# Binding a mixed polar and nonpolar surface on a glutathione S-transferase family protein

The site on this glutathione S-transferase family protein from Pseudomonadota places leucines, prolines and tyrosines beside glutamates, arginines and histidines. A binder has to cover the nonpolar groups, which gain from exclusion of water, without stranding polar groups that need water or a hydrogen-bonding partner.

Target sequence: MITLYRMPSPNVLKILLMLEEAGLPYELKHVAVLRGEGQVSWFRALNPFGKVPVIIDRQAGEERVFFESGAILIYLAETYAPALLPAHGPARWRTLEWLAAQVAYAGPMLGQMNHFQLVPSEANSYSAARYRDQAQLVYRHFDDRLADVPWLGGEHYSIADIAMHPWTAYLVRHGFSEAD

The starting design is a 94-residue minibinder that meets the site mainly through its first two helices.

Starting sequence: MKLESVPRLIERYLSTVENIFKMAPRIGSKRSGELTLQNAFEMLELYIENNEEMTEEIIKILEEVKEINEEFVKLFFEGKSPEKLIEKTRKRFS

This is the structural model for those sequences.
């Protein structure tokens, strides 16, 4: 039985999508991170950063605890859904490259762009423009990849696509509507 | 958050919905699309709730948008365009 600690967010949505795609039973536990519940001692014992998603996978008296959406996706694919992450070889390497690109580039740049769009002001105009431009560059790289292959990892749908999908929702602003 | 900010947050939500429909061919399943649409509404709800000005009027607006989001889910399952519903919603809350 998998418990997903969650709030509404693109990174938590990755895990929800993964659980549904893998046909895994799960329960949801809300963590009011914006109200500080992520910083309480029992939750920080699960994730020292106090953020969601976090999963607990309980099997036959064993608890496996994971934080970081990318690591959670890898664990769930290797354990329950091998079709979503190739076990070895170049297909695995490509899947992991684009998963890492989502986690290290797309998530952070789009997340910052979204943050500054939510708090518009003259004081934030430089930051808003900077992160919009960086988000546009990331989008172009992912779009170029998908012009060459059907899925981010190559020939088959994978955890790289699951990871990126929630973040595509933030691509529609000014210059992005032209970048299809 | 004040009432005059709510239309801006709804517009961001509508832009998110439009993007979800544009990416439909790359979504792994219709169930995944449904969950993504549900998340988009829940994020709107969360942003509004964080202002702690949950008046009866704002609660009614959120209930109205929740029903609209359910219509978006139906359009997504049917493979239909969201454009008419987006424009109607934009006019309603502009």

All structures and effects on binding described here are computer predictions, with no laboratory measurement behind them. Each variant is made from, and compared with, the best design so far, called the working design. Changes always refer to binder residues.

## Helix 1 and its neighbours on helix 2

The first variant is M23L, in helix 1, where the methionine rests against target T168. It scores level with the working design and is not kept. Leucine touches target T168 and A169, while binder N19 loses its contact with A169. The two similarly sized nonpolar side chains appear interchangeable here.

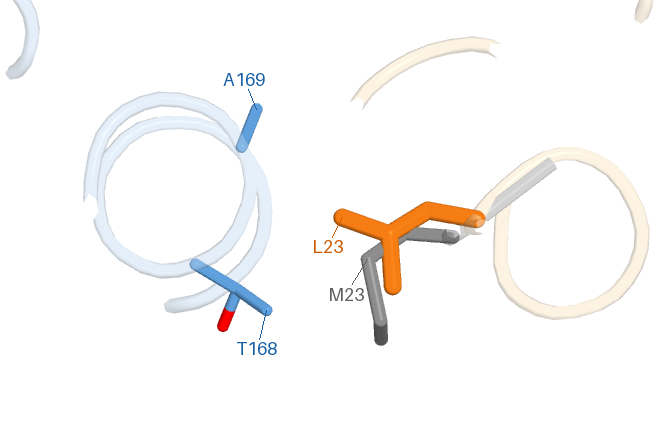
M23L beside target T168 and A169, with the old side chain in gray, the new one in orange and target residues in blue. Only one of the repeated predictions is pictured each time, with dashes for its possible hydrogen bonds; the text follows the consensus of the predictions, so the two can differ.

N19V/L35K alters both helices. In helix 1, N19 lies against target A169 and V172; in helix 2, L35 covers target L16, L17 and E20. The variant scores below the working design. Valine retains only V172, and lysine gives up L17 without forming a salt bridge to E20. Reduced nonpolar coverage may explain the result, but either change could be responsible.

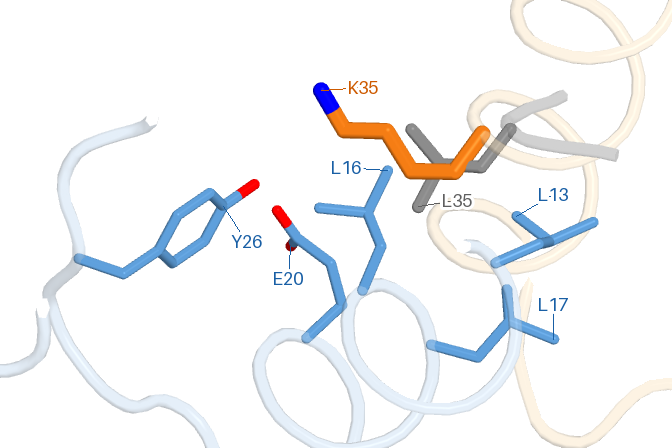
L35K with target L13, L16, L17, E20 and Y26.

In R12Q/M43Y, the helix 1 arginine being replaced hydrogen-bonds to target Q117, touches L118 and lies near the like-charged R173. The helix 2 methionine spans target P8, S9, P10 and Y170. The modelled interface deteriorates. Glutamine finds no stable partner, tyrosine keeps only P8 and Y170, and binder N39 loses its hydrogen bond to the backbone of target S9. Removing a possible charge repulsion apparently does not offset the losses at these positions.

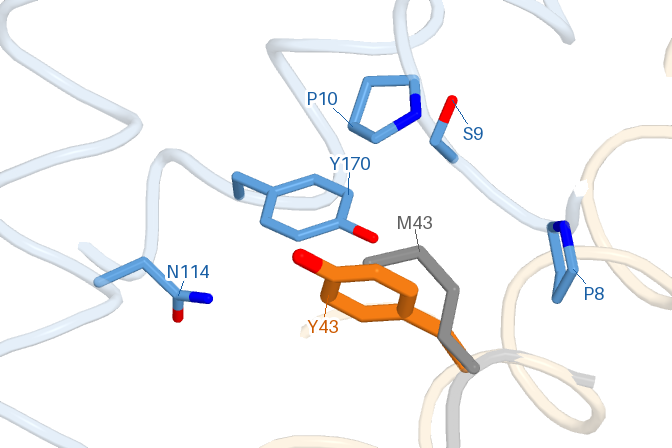
M43Y with target P8, S9, P10, N114 and Y170.

R8S/I27M changes two helix 1 residues: R8 only grazes target Q117 and P120, and I27 sits against target H165. The result is essentially a tie, so the working design stands. Serine has no lasting contact, and methionine merely brushes H165. That histidine gains a hydrogen bond with the backbone of binder R26 and loses one with binder T36, an exchange that may roughly balance.

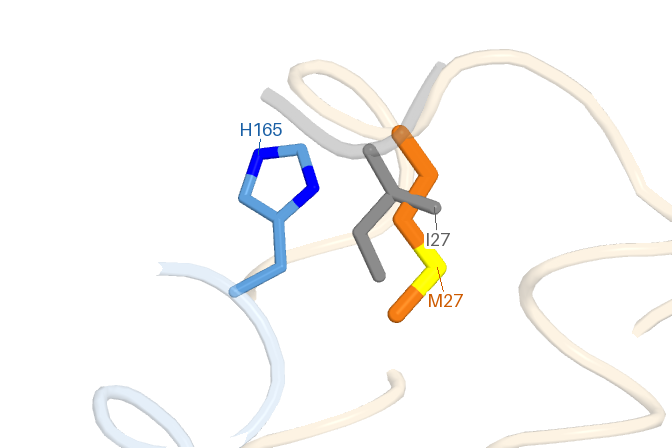
I27M next to target H165.

## Helix 2 along the target's N-terminal region

L9I/L35E combines a change at L9 of helix 1, which has only marginal contact with target L118, with another at the leucine covering target L16, L17 and E20. This variant scores far below the working design. Isoleucine makes no steady contact, and glutamate loses the leucine's packing while bringing a negative charge close to E20. A new hydrogen bond from the backbone of binder S29 to target E21 does not compensate. Repulsion and lost packing at position 35 are the likelier causes, although L9I is not tested separately.

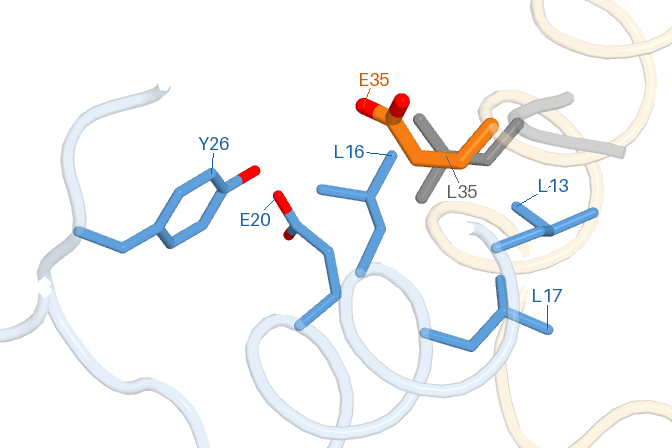
L35E with target L13, L16, L17, E20 and Y26.

L35M replaces the same leucine on its own, again over target L16, L17 and E20. The modelled interface deteriorates. Methionine touches the same three residues, so the contacts do not explain the difference. The branched, less flexible leucine may simply fit this patch more closely.

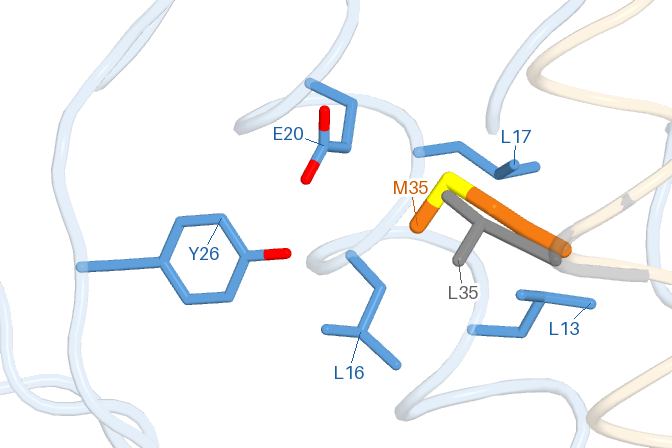
L35M with target L13, L16, L17, E20 and Y26.

The next residue along helix 2, T36, touches target L13 and hydrogen-bonds to H165. With T36Q, the design scores far below the working design. Glutamine keeps L13 but loses the hydrogen bond, and the binder shifts on the target. Binder R12 leaves target L118, binder I27 leaves H165, and binder N39 no longer bonds to the backbone of target S9. These scattered losses suggest that the longer side chain cannot be accommodated without displacing both helices.

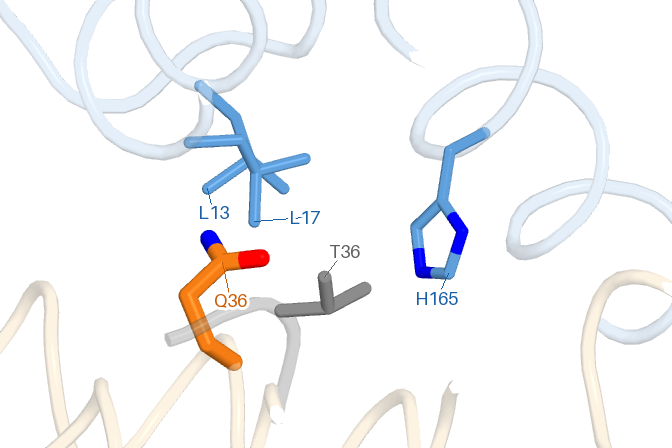
T36Q with target L13, L17 and H165.

S32Y places an aromatic ring near the start of helix 2, where serine hydrogen-bonds to target E21. It scores below the working design. Tyrosine packs against target L17 and H165 but gives up the bond to E21. Binder R26 also loses target L146, and binder T36 loses its bond to H165. The rigid ring may gain its contacts at its neighbours' expense.

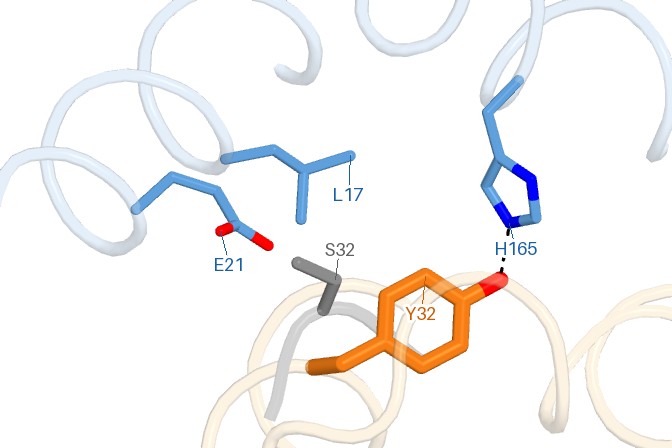
S32Y with target L17, E21 and H165.

N19M/T36S replaces the asparagine lying on target A169 and V172 and the threonine that engages target L13 and H165. The modelled interface deteriorates sharply. The prediction settles on no reliable placement of the binder, so new contacts cannot be assigned. Serine lacks threonine's methyl group and methionine needs more room than asparagine, but their effects cannot be separated.

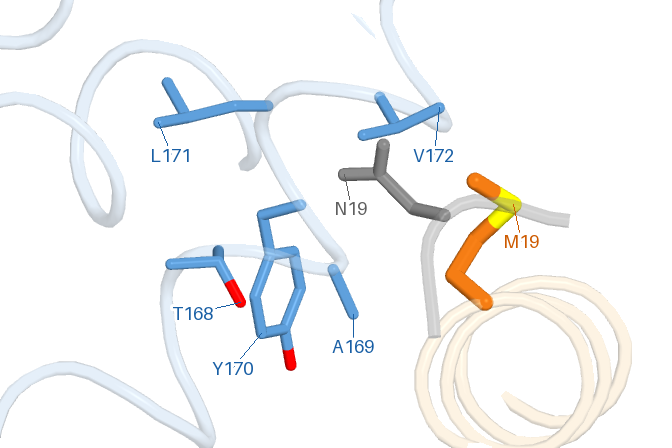
N19M with target T168, A169, Y170, L171 and V172.

Toward the far end of helix 2, L46I changes a leucine that rests on the target's loop residue L34. The variant scores below the working design. Isoleucine contacts target P8 instead. Although the two side chains are isomers, isoleucine branches closer to the backbone, which probably spoils the reach toward L34.

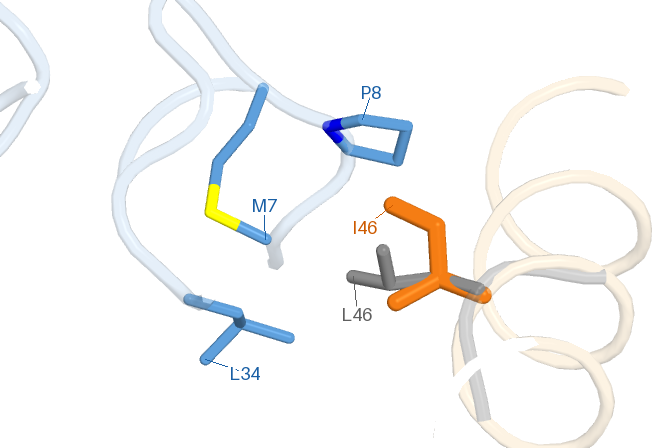
L46I with target M7, P8 and L34.

S32K returns to the serine that hydrogen-bonds to target E21. The modelled interface improves, and this variant becomes the working design. Lysine lies along target L17 and H165 and hydrogen-bonds to Y157. Elsewhere, binder M1, E4 and R26 gain contacts with target V119, L118 and W151, respectively, while binder N19 loses its packing on A169. Tyrosine also reached L17 and H165, so the advantage probably comes from lysine's flexibility and its charged tip, which finds a polar partner near the acidic E21.

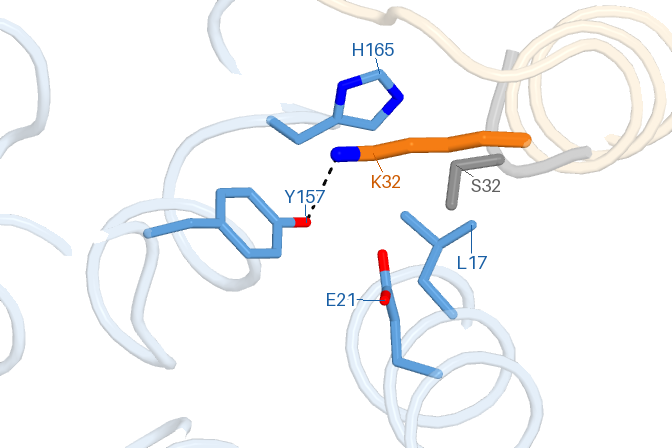
S32K with target L17, E21, Y157 and H165.

In the working design, which now carries K32, L35 touches target L17 and E20. L35W scores far below it. Tryptophan reaches target L16, E20 and L28 but leaves L17. Binder T36 loses both its packing and its backbone hydrogen bond with target Y170, and binder E4 no longer packs on target L118. The large ring likely disturbs the seating of helix 2.

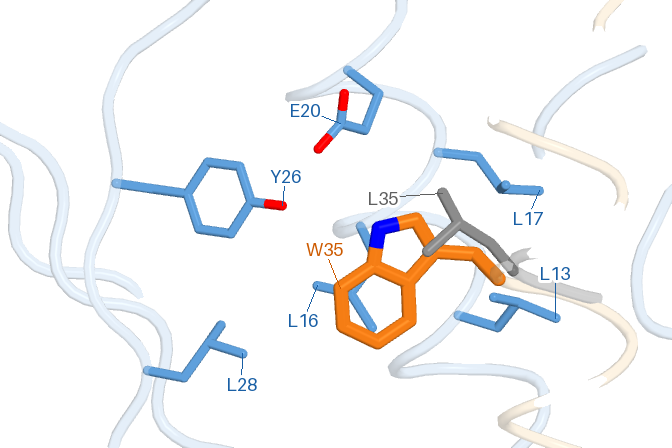
L35W with target L13, L16, L17, E20, Y26 and L28.

R12T/L35W repeats that replacement of the leucine on target L17 and E20, and also removes R12, which at this stage hydrogen-bonds to target N114 and touches L118. Again the modelled interface deteriorates greatly. Threonine touches only target R173, while tryptophan contacts target L16, E20 and L28 and hydrogen-bonds to Y26. Packing is lost at binder M1, E4 and T36. Because L35W alone causes a large decline, little can be concluded about R12T except that it offers no rescue.

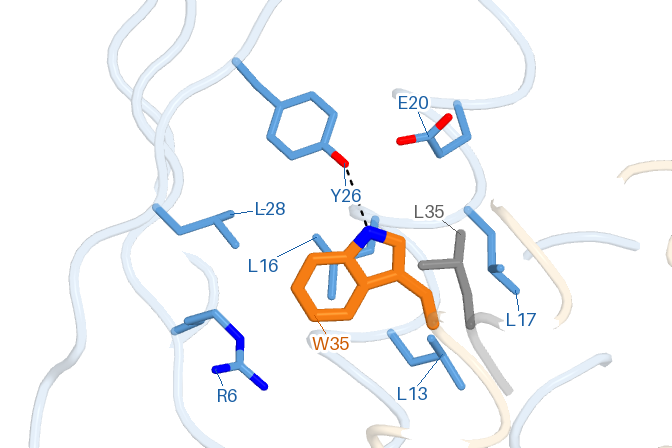
L35W in the R12T/L35W variant, with target R6, L13, L16, L17, E20, Y26 and L28.

## Around target Y170 and the L118 loop

A40M enlarges a helix 2 alanine that sits against target Y170. The variant scores about the same as the working design and is not carried forward. Methionine touches target A169 as well as Y170, and binder T16 and N19 also gain A169. However, hydrogen bonds are lost between binder N19 and the target T168 backbone and between the binder T36 backbone and Y170, as is the packing of binder E4 on target L118. The gains and losses seem to cancel.

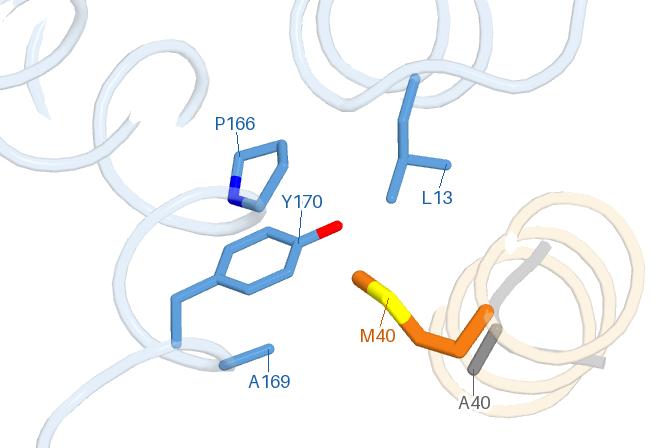
A40M with target L13, P166, A169 and Y170.

L3Y/T16I changes L3, which touches target V119 from the binder's N-terminal loop, and T16 of helix 1, which rests on target Y170. This variant scores above the working design and replaces it. Tyrosine covers target L118 and V119, and isoleucine covers target Y170 and V172. Binder M1 gains target H115, and binder E4 gains target V119 and P120. Both changes plausibly bury more nonpolar surface, but neither can be credited individually.

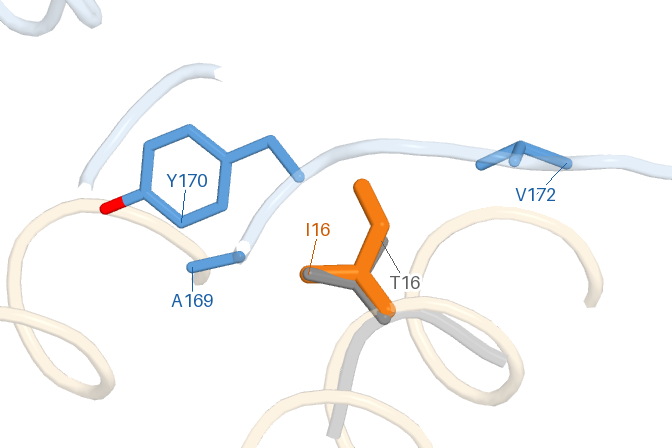
T16I with target A169, Y170 and V172.

M43R introduces a charge at the helix 2 methionine spanning target P8, S9, P10 and Y170. The modelled interface deteriorates. Arginine keeps those contacts and adds hydrogen bonds to Y170 and the P8 backbone. Binder N19 and M23 gain contacts, but binder Y3 loses target V119, and the N19 bond to the T168 backbone and the T36 backbone bond to Y170 disappear. The new bonds may not repay the cost of removing water from a charged group among prolines and an aromatic ring.

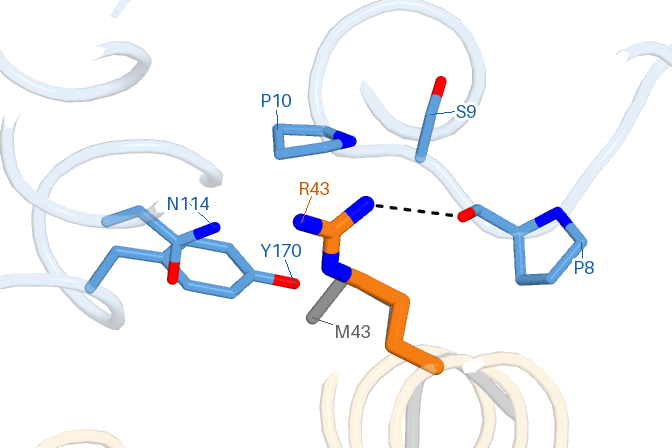
M43R with target P8, S9, P10, N114 and Y170.

## The resulting interface

The best design overall carries L3Y/T16I/S32K. It scores far above the starting design, and its interface is predicted with confidence. In this model, binder K32 forms a salt bridge with target E21 in addition to its hydrogen bond with Y157.

Final sequence: MKYESVPRLIERYLSIVENIFKMAPRIGSKRKGELTLQNAFEMLELYIENNEEMTEEIIKILEEVKEINEEFVKLFFEGKSPEKLIEKTRKRFS

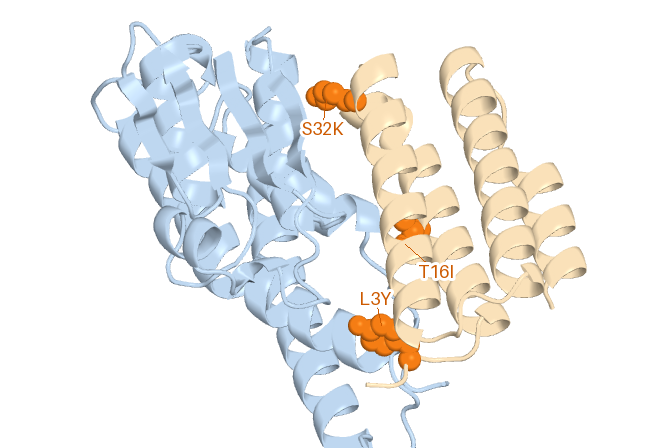
The final complex, with the target in pale blue, the binder in pale orange and side chains that differ from the start as orange spheres.

The predictions favor a closely fitted helix 2. Binder position 35 prefers leucine over target L17 and E20, position 36 a compact threonine between target L13, H165 and Y170, position 43 methionine over target P8 to P10, and position 46 leucine against target L34. Position 32 suits lysine, whose chain covers target L17 while its tip reaches E21 and Y157. Binder R31 and E42 form salt bridges with target E20 and R6, although neither was varied.

On the other side of the interface, the models favor tyrosine at binder position 3 over target L118 and V119 together with isoleucine at 16 over target Y170 and V172. Binder R12 and N19 supply hydrogen bonds and appear worth keeping, though they were changed only in pairs with other positions. Positions 8, 23, 27 and 40 tolerate the replacements tried.

The changes to avoid, according to these predictions, are large rings at binder positions 32 and 35, a longer side chain at 36, arginine at 43 and, with less certainty, either charge at 35 or tyrosine at 43. Added contacts are not enough to raise predicted binding if they come at the cost of the surrounding fit.